Biochemist: What surface does this antibody Fv cover on its target, an HTH HARE-type domain-containing protein from the DPANN group?

Target: MAKKSSKSFYSLAQKVLQESKKPMHYAEITKEILKVKESKGKTPERTVIAVIMRDTHNVFTRQGEGIFGLTSFKESGKPSSI

Starting Fv: VH: EVQLVESGGGLVQPGGSLRLSCAASEFTISDYFMSWVRQAPGKGLEWVSVIDFEGVTRYADSVKGRFTISRDSSKNTLYLQMNSLRAEDTAVYYCARIDLEISLPYWGQGTLVTVSS VL: DIQMTQPPSPLFASVGDRVTITCRASQSIYNYLAWYQQKPGKAPKLLIYKASNLQSGVPSRFSGSGSETEFTLTISSLQPDDFATYYCQQYARLPYTFGQGTKVEIK

In silico complex, binder last:
């Protein structure tokens, strides 16, 4: 079985959030993606941000301070800080 | 002291071409999403184009296929190549830096493009 | 694309008035809403980001409130320098989109 995925950063970011069932910081999302995908670039965190921000299918939400969720999450996201 | 200085505007006939430049200082242009925003005389602000960290571009439907945003990291300069210009493209064109948590804190002074016979 | 709607212009007011300008988003943008001030011949100036955060150098008479789809810019006591056009703008999703603007004019 192949250890590394050929899926896009977009598809993997969605999957990571689906499995976590909660909003995550983009650095944490990136960490989980890199467990299964090789990054050819030097800045995989920037790639994750760019992919989420390009979201033409309205799959992702912004929750503040670099935290992203899915539109399928039913609760409004709260900032991670009080 | 972040500064954005647009240049390259002017009078051009319909069907003509023009390239706008935006020189950036006090920050590295490729570290940010960068945008062009325009404003026709007496009208509101209209988003034109964006280029992201990875160099991926996106355009308003009204300019898609005619305008190309690009950047040159060695010159720290953003560009807007405008082809097949029309009268409705007459506007002041602003270069703006996108700060993902702050929106558009820095704008250039604008450069006027007039498309007229 | 997310549409941003401001009430029709102009809004007439006198120096000293409390002025409120509303803005609606066509879908939730959480708090990713900015307010800009623009005077003739000048670039827009950022006043408020994340719905309620005052940008550095902006007078404290400006404030913002709201979340999700409905937002308000408030000028607590209008000054002569505040006669200008005000735009709301969302930055939750590309493309970033602007309201049509609300011009505050002297009564």

Structural biologist: It covers a helix bearing Arg46, Met53 and Arg54, and the neighbouring strand and loop from Phe60 to Glu65. Numbering is sequential along each chain, and residues without VH or VL belong to the target. Every structure, gain, loss and unchanged result here is computed rather than measured.

Biochemist: What happens with VH p.Asp52Asn, VL p.Tyr32Lys and VL p.Arg93Ile?

Structural biologist: This trial is predicted to be severely damaging. It removes the charges pairing VH Asp52 with Arg54 and VL Arg93 with Asp55, plus the VL Tyr32 ring against Arg62 and Gly64. No reliable binding arrangement emerges, and no single mutation can be blamed.

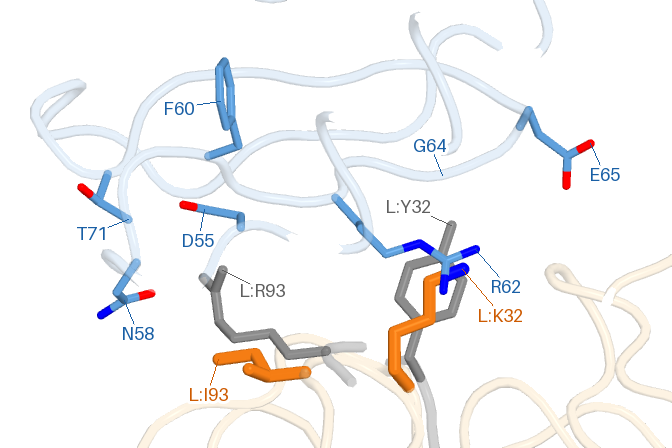
VL p.Tyr32Lys and p.Arg93Ile are overlaid on the earlier pose, with old side chains gray, new ones orange, and target residues, including Asp55 and Arg62, blue. Here and below, any dashes link polar atoms that lie close in one sampled model; the discussion ignores those that don't recur across predictions.

Biochemist: And VH p.Val56Asp, VH p.Glu101Thr and VL p.Leu94Gly?

Structural biologist: They too are predicted to be severely damaging. Originally, VH Val56 rests against Arg54, VH Glu101 pairs with Arg62, and VL Leu94 covers Met53. The variant cannot be placed confidently, so its contacts are unknown.

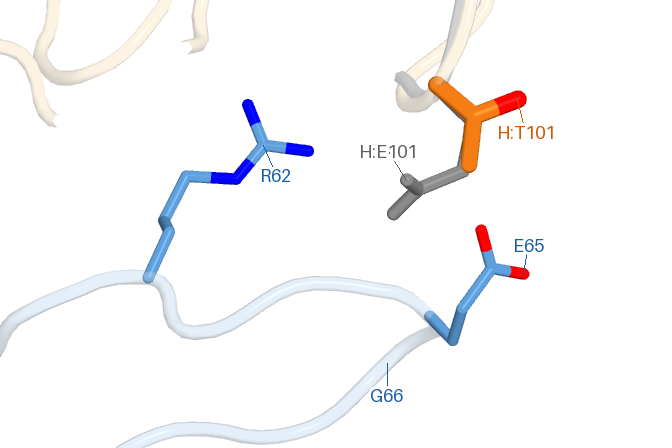
VH p.Glu101Thr is overlaid on the earlier pose near target Arg62, Glu65 and Gly66.

Biochemist: What about VL p.Leu94Phe?

Structural biologist: It is predicted to be advantageous, giving a new running best. Leucine packs against Met53, whereas the ring only grazes it, but VH Leu100 gains packing there. The benefit may therefore be indirect.

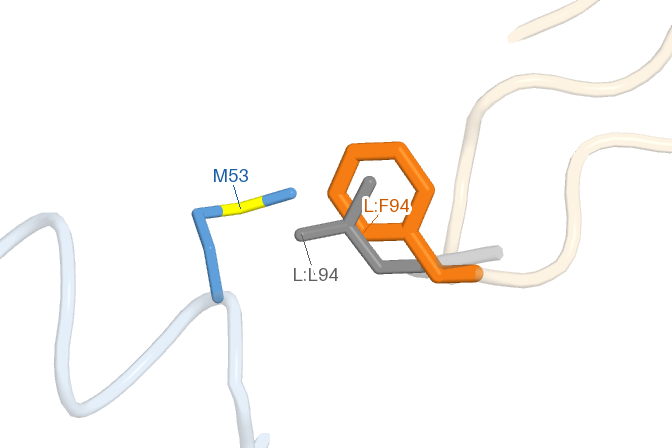
VL p.Leu94Phe is shown beside target Met53.

Biochemist: How do VH p.Asp31Thr, VH p.Phe53Tyr and VL p.Arg93Ser fare?

Structural biologist: The combination is predicted to be damaging. VH Tyr53 preserves packing on Arg46 and Ile49, but VH Thr31 cannot keep the Arg46 salt bridge. VL Ser93 loses arginine's links to Asp55, Asn58 and the Phe60 backbone. Either loss could matter.

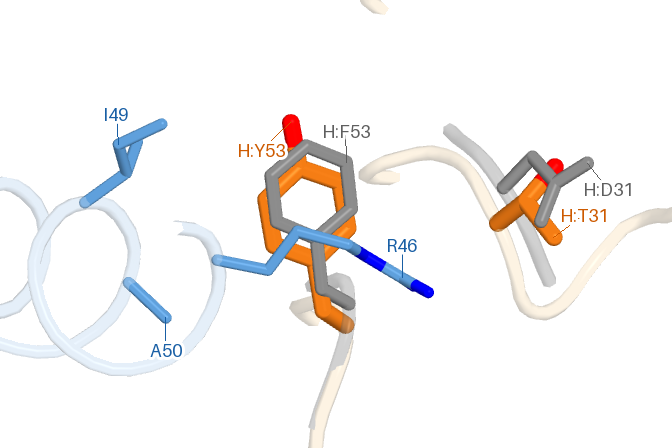
VH p.Phe53Tyr and p.Asp31Thr appear with target Arg46, Ile49 and Ala50.

Biochemist: What does VL p.Ala92Gln do?

Structural biologist: It is predicted to be tolerated, with little change, and is not kept. Alanine hardly reaches Arg62, while glutamine packs against it and hydrogen-bonds to its backbone. VH Arg58 loses a bond to the Arg54 backbone, perhaps offsetting this.

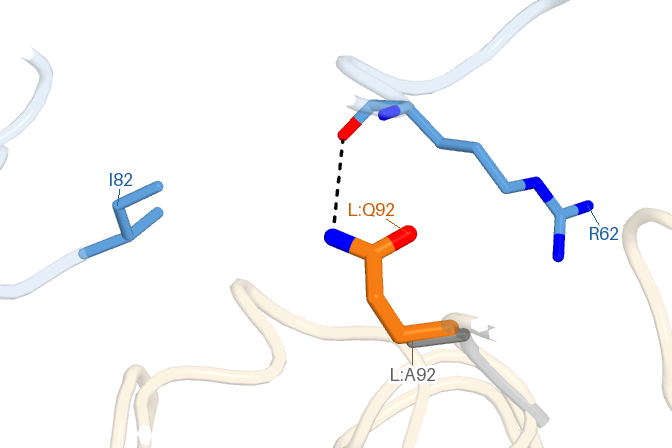
VL p.Ala92Gln is shown with target Arg62 and Ile82.

Biochemist: And VH p.Ser30Tyr?

Structural biologist: This is also predicted to be tolerated, leaving the running best unchanged. Both residues bond to Arg46 through their own backbone, which probably makes the side chain less important.

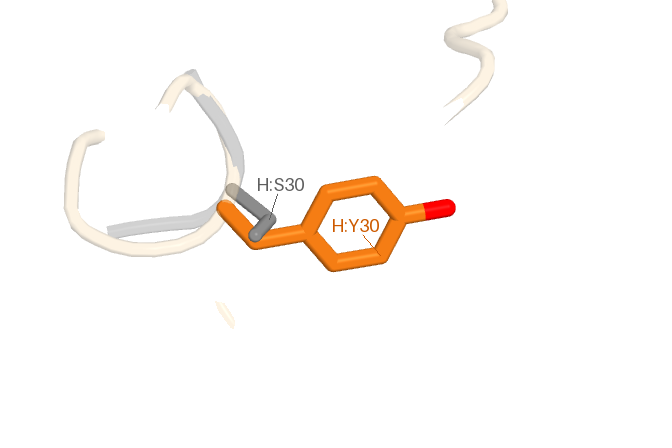
VH p.Ser30Tyr is shown with no target residue close enough to draw.

Biochemist: What about VH p.Phe53Tyr, VH p.Glu54Phe and VL p.Tyr32Leu?

Structural biologist: Together they are predicted to be advantageous, and all carry forward. VH Phe54 trades glutamate's hydrogen bond to Thr47 for broader packing across Arg46, Thr47 and Ala50. VH Tyr53 keeps Arg46 but leaves Ile49, while VL Leu32 retains packing without the Gly64 backbone bond. Better coverage of the helix may explain the gain, though no mutation is isolated.

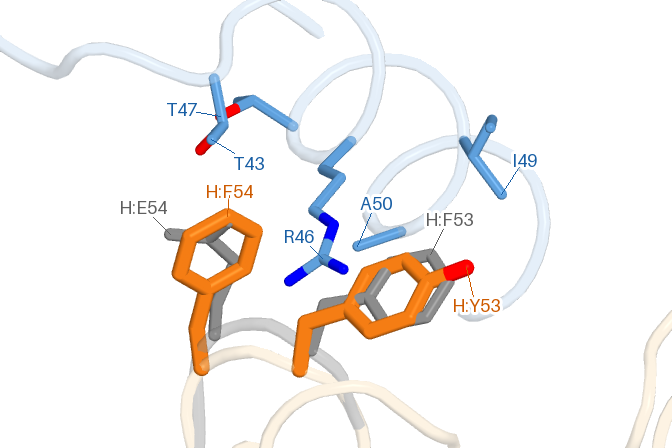
VH p.Glu54Phe and p.Phe53Tyr appear with target Arg46, Thr47, Ile49 and Ala50.

Biochemist: How does VL p.Arg93Met fare?

Structural biologist: Even alone, it is predicted to be severely damaging, leaving no dependable pose. In the running best, this arginine hydrogen-bonds to Asn58 and the Phe60 backbone. Methionine is long but lacks those donors, suggesting that the polar tip matters.

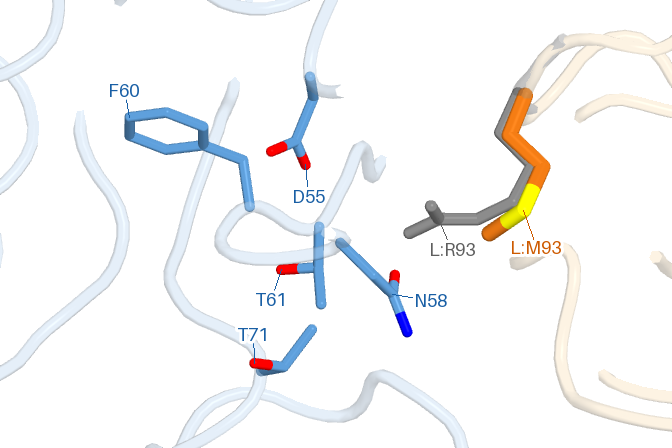
VL p.Arg93Met is overlaid on the earlier pose near target Asp55, Asn58 and Phe60.

Biochemist: And VL p.Tyr30Phe, VL p.Asn31Ser and VL p.Ala92Gln?

Structural biologist: This set is predicted to be advantageous and joins the running best. VL Phe30 extends its packing from Gln63 to Thr61, VL Ser31 gives up a marginal Gln63 contact, and VL Gln92 again engages Arg62. Since the glutamine alone makes little difference in an earlier design, the gain may depend on its companions or the changed background.

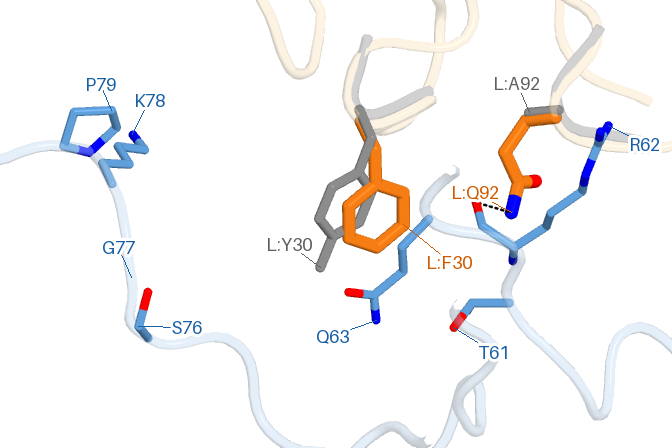
VL p.Tyr30Phe and p.Ala92Gln appear with target Thr61, Arg62 and Gln63.

Biochemist: What follows from VH p.Asp52Phe, VH p.Phe54Asn and VL p.Leu32Glu?

Structural biologist: They are predicted to be damaging. VH Phe52 exchanges the Arg54 salt bridge for packing, VH Asn54 largely withdraws from the helix, and VH Asp31 loses Arg46. VL Glu32 replaces packing with a salt bridge to Arg62, apparently too little compensation.

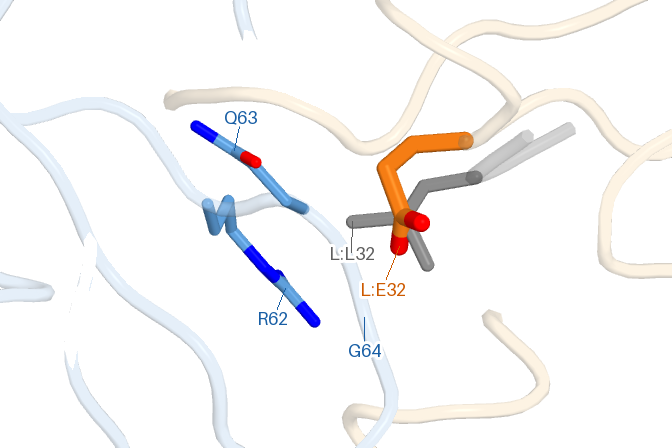
VL p.Leu32Glu is shown with target Arg62, Gln63 and Gly64.

Biochemist: What about VH p.Arg58Tyr, VL p.Phe30Ser and VL p.Gln92Asp?

Structural biologist: That trial is predicted to be severely damaging. VH Tyr58 loses only glancing contacts. VL Ser30 bonds to the Arg62 backbone but surrenders packing on Thr61 and Gln63, and VL Asp92 scarcely reaches Arg62. VL Arg93 also loses its Phe60 bond, suggesting a looser hold along the strand.

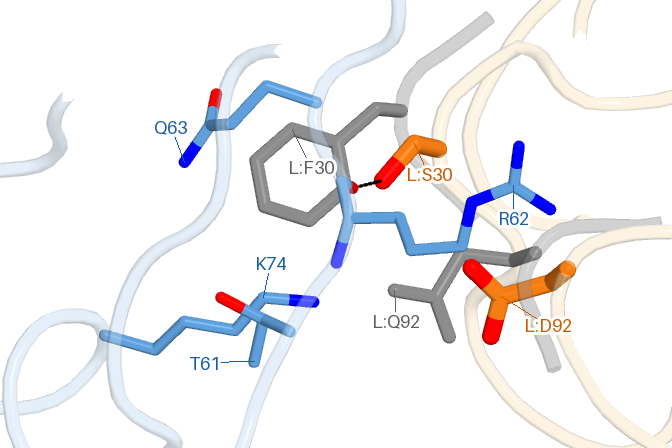
VL p.Phe30Ser and p.Gln92Asp appear with target Thr61, Arg62 and Gln63.

Biochemist: And VH p.Asp52Tyr, VH p.Glu101Asp and VL p.Arg93Gln?

Structural biologist: These are predicted to be severely damaging, and the pose shifts. VH Tyr52 loses the Arg54 salt bridge and lies against Met53. The shorter VH Asp101 keeps the Gly66 backbone bond but loses Arg62, while VL Gln93 bonds to Ser80 instead of Asn58 and Phe60.

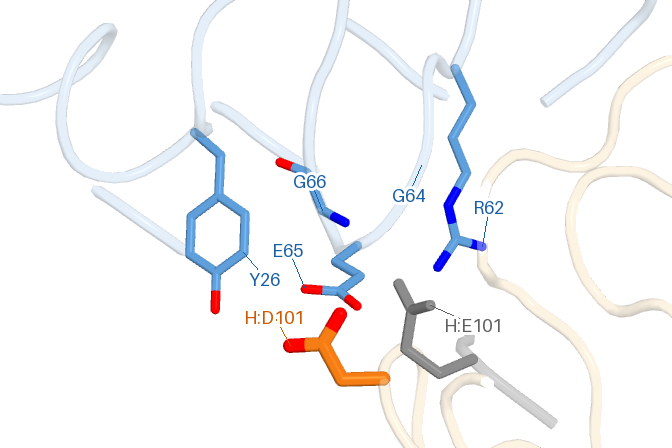
VH p.Glu101Asp is shown with target Arg62, Gly64, Glu65 and Gly66.

Biochemist: What does VL p.Phe94Tyr do?

Structural biologist: Adding that hydroxyl is predicted to be damaging. Both rings pack against Met53, so the contacts do not explain the difference.

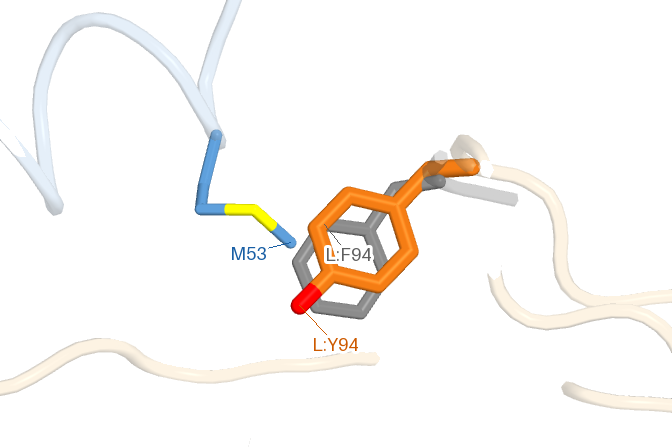
VL p.Phe94Tyr is shown beside target Met53.

Biochemist: How about VH p.Asp31Trp, VH p.Tyr53Gln and VL p.Arg93Ser?

Structural biologist: Collectively they are predicted to be severely damaging, with no trustworthy pose. They remove an acid and a ring from beside Arg46, along with the donors to Asn58 and Phe60, plausibly undermining both patches at once.

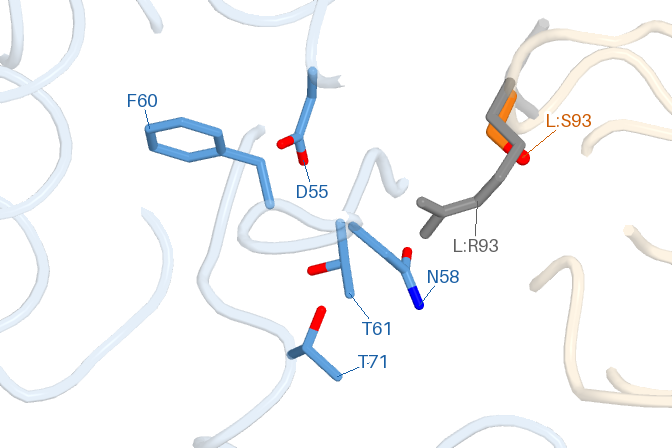
VL p.Arg93Ser appears with target Asp55, Asn58 and Phe60.

Biochemist: And VH p.Tyr53Phe?

Structural biologist: The reversal is predicted to be tolerated, with no clear change, so tyrosine stays. Either ring lies against Arg46, suggesting that the hydroxyl is dispensable.

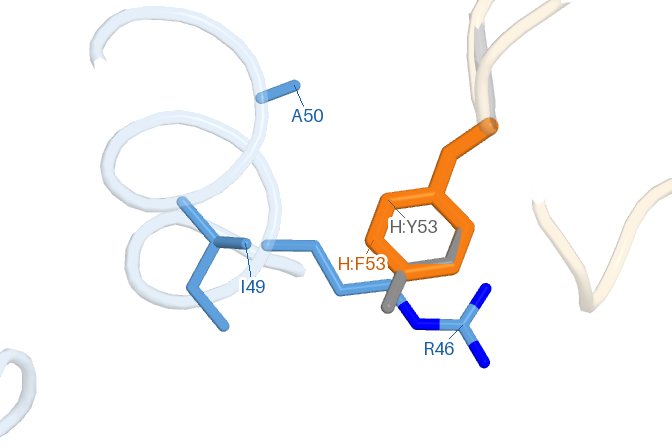
VH p.Tyr53Phe is shown with target Arg46, Ile49 and Ala50.

Biochemist: What about VH p.Tyr53Thr?

Structural biologist: Threonine is predicted to be severely damaging. The Arg46 packing disappears with no lasting contact in its place, probably because a short, branched side chain cannot match a ring's reach and flat face.

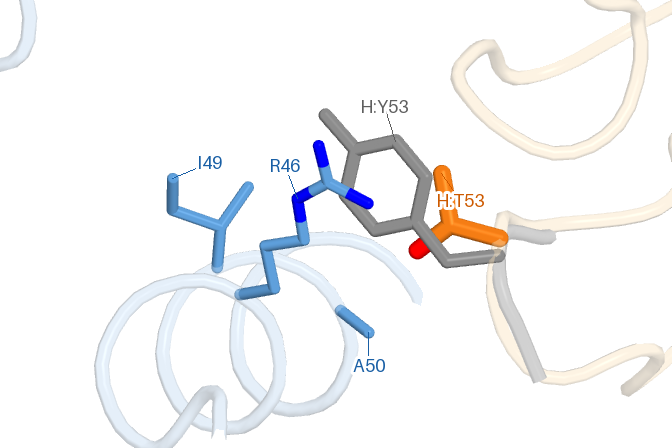
VH p.Tyr53Thr is shown with target Arg46, Ile49 and Ala50.

Biochemist: And VH p.Asp31Ser, VH p.Phe54Gly and VL p.Phe30Asn?

Structural biologist: They are predicted to be tolerated, roughly matching the running best without replacing it. VH Ser31 loses the Arg46 salt bridge, VH Gly54 loses helix packing, and VH Glu101 no longer pairs with Arg62. However, VL Asn30 swaps packing for hydrogen bonds to Thr61 and the Arg62 backbone, VL Gln92 gains Thr61, and VH Tyr53 gains Ile49. These may compensate.

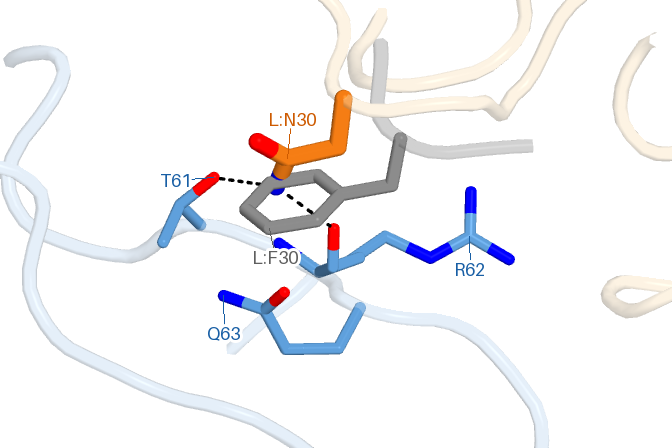
VL p.Phe30Asn appears with target Thr61, Arg62 and Gln63.

Biochemist: Which design comes out best overall?

Structural biologist: The one combining VH p.Phe53Tyr and p.Glu54Phe with VL p.Tyr30Phe, p.Asn31Ser, p.Tyr32Leu, p.Ala92Gln and p.Leu94Phe. Relative to the start, this set is predicted to be strongly advantageous, with a confidently modelled interface.

Final Fv: VH: EVQLVESGGGLVQPGGSLRLSCAASEFTISDYFMSWVRQAPGKGLEWVSVIDYFGVTRYADSVKGRFTISRDSSKNTLYLQMNSLRAEDTAVYYCARIDLEISLPYWGQGTLVTVSS VL: DIQMTQPPSPLFASVGDRVTITCRASQSIFSLLAWYQQKPGKAPKLLIYKASNLQSGVPSRFSGSGSETEFTLTISSLQPDDFATYYCQQYQRFPYTFGQGTKVEIK

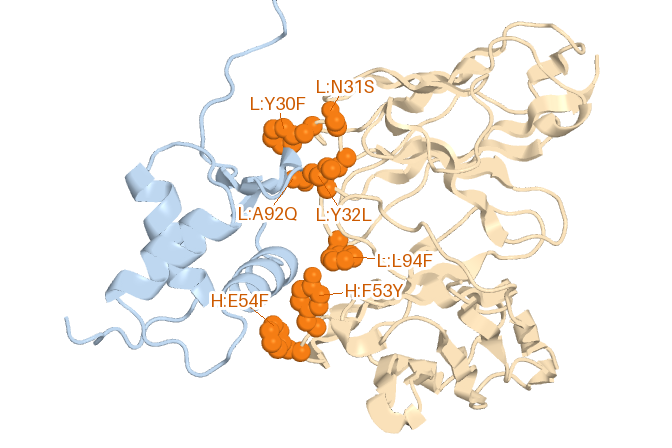
The final complex shows the target in pale blue and the binder in pale orange, with side chains that differ from the start as orange spheres.

Biochemist: So what does this target want from a binder?

Structural biologist: Judging from single mutations, the predictions favor VL Arg93 bonding to Asn58 and Phe60, an aromatic ring at VH 53 against Arg46, and phenylalanine over leucine or tyrosine at VL 94 beside Met53.

Less certainly, combined mutations support VH Asp52 opposite Arg54, VH Glu101 near Arg62, and VL Phe30, VL Leu32 and VL Gln92 along the strand. VH Asp31 and VH Phe54 suit the helix but seem replaceable when other contacts compensate. The predictions argue against replacing VL Arg93, shrinking VH 53 to threonine, or assuming that an added salt bridge or hydrogen bond guarantees a gain.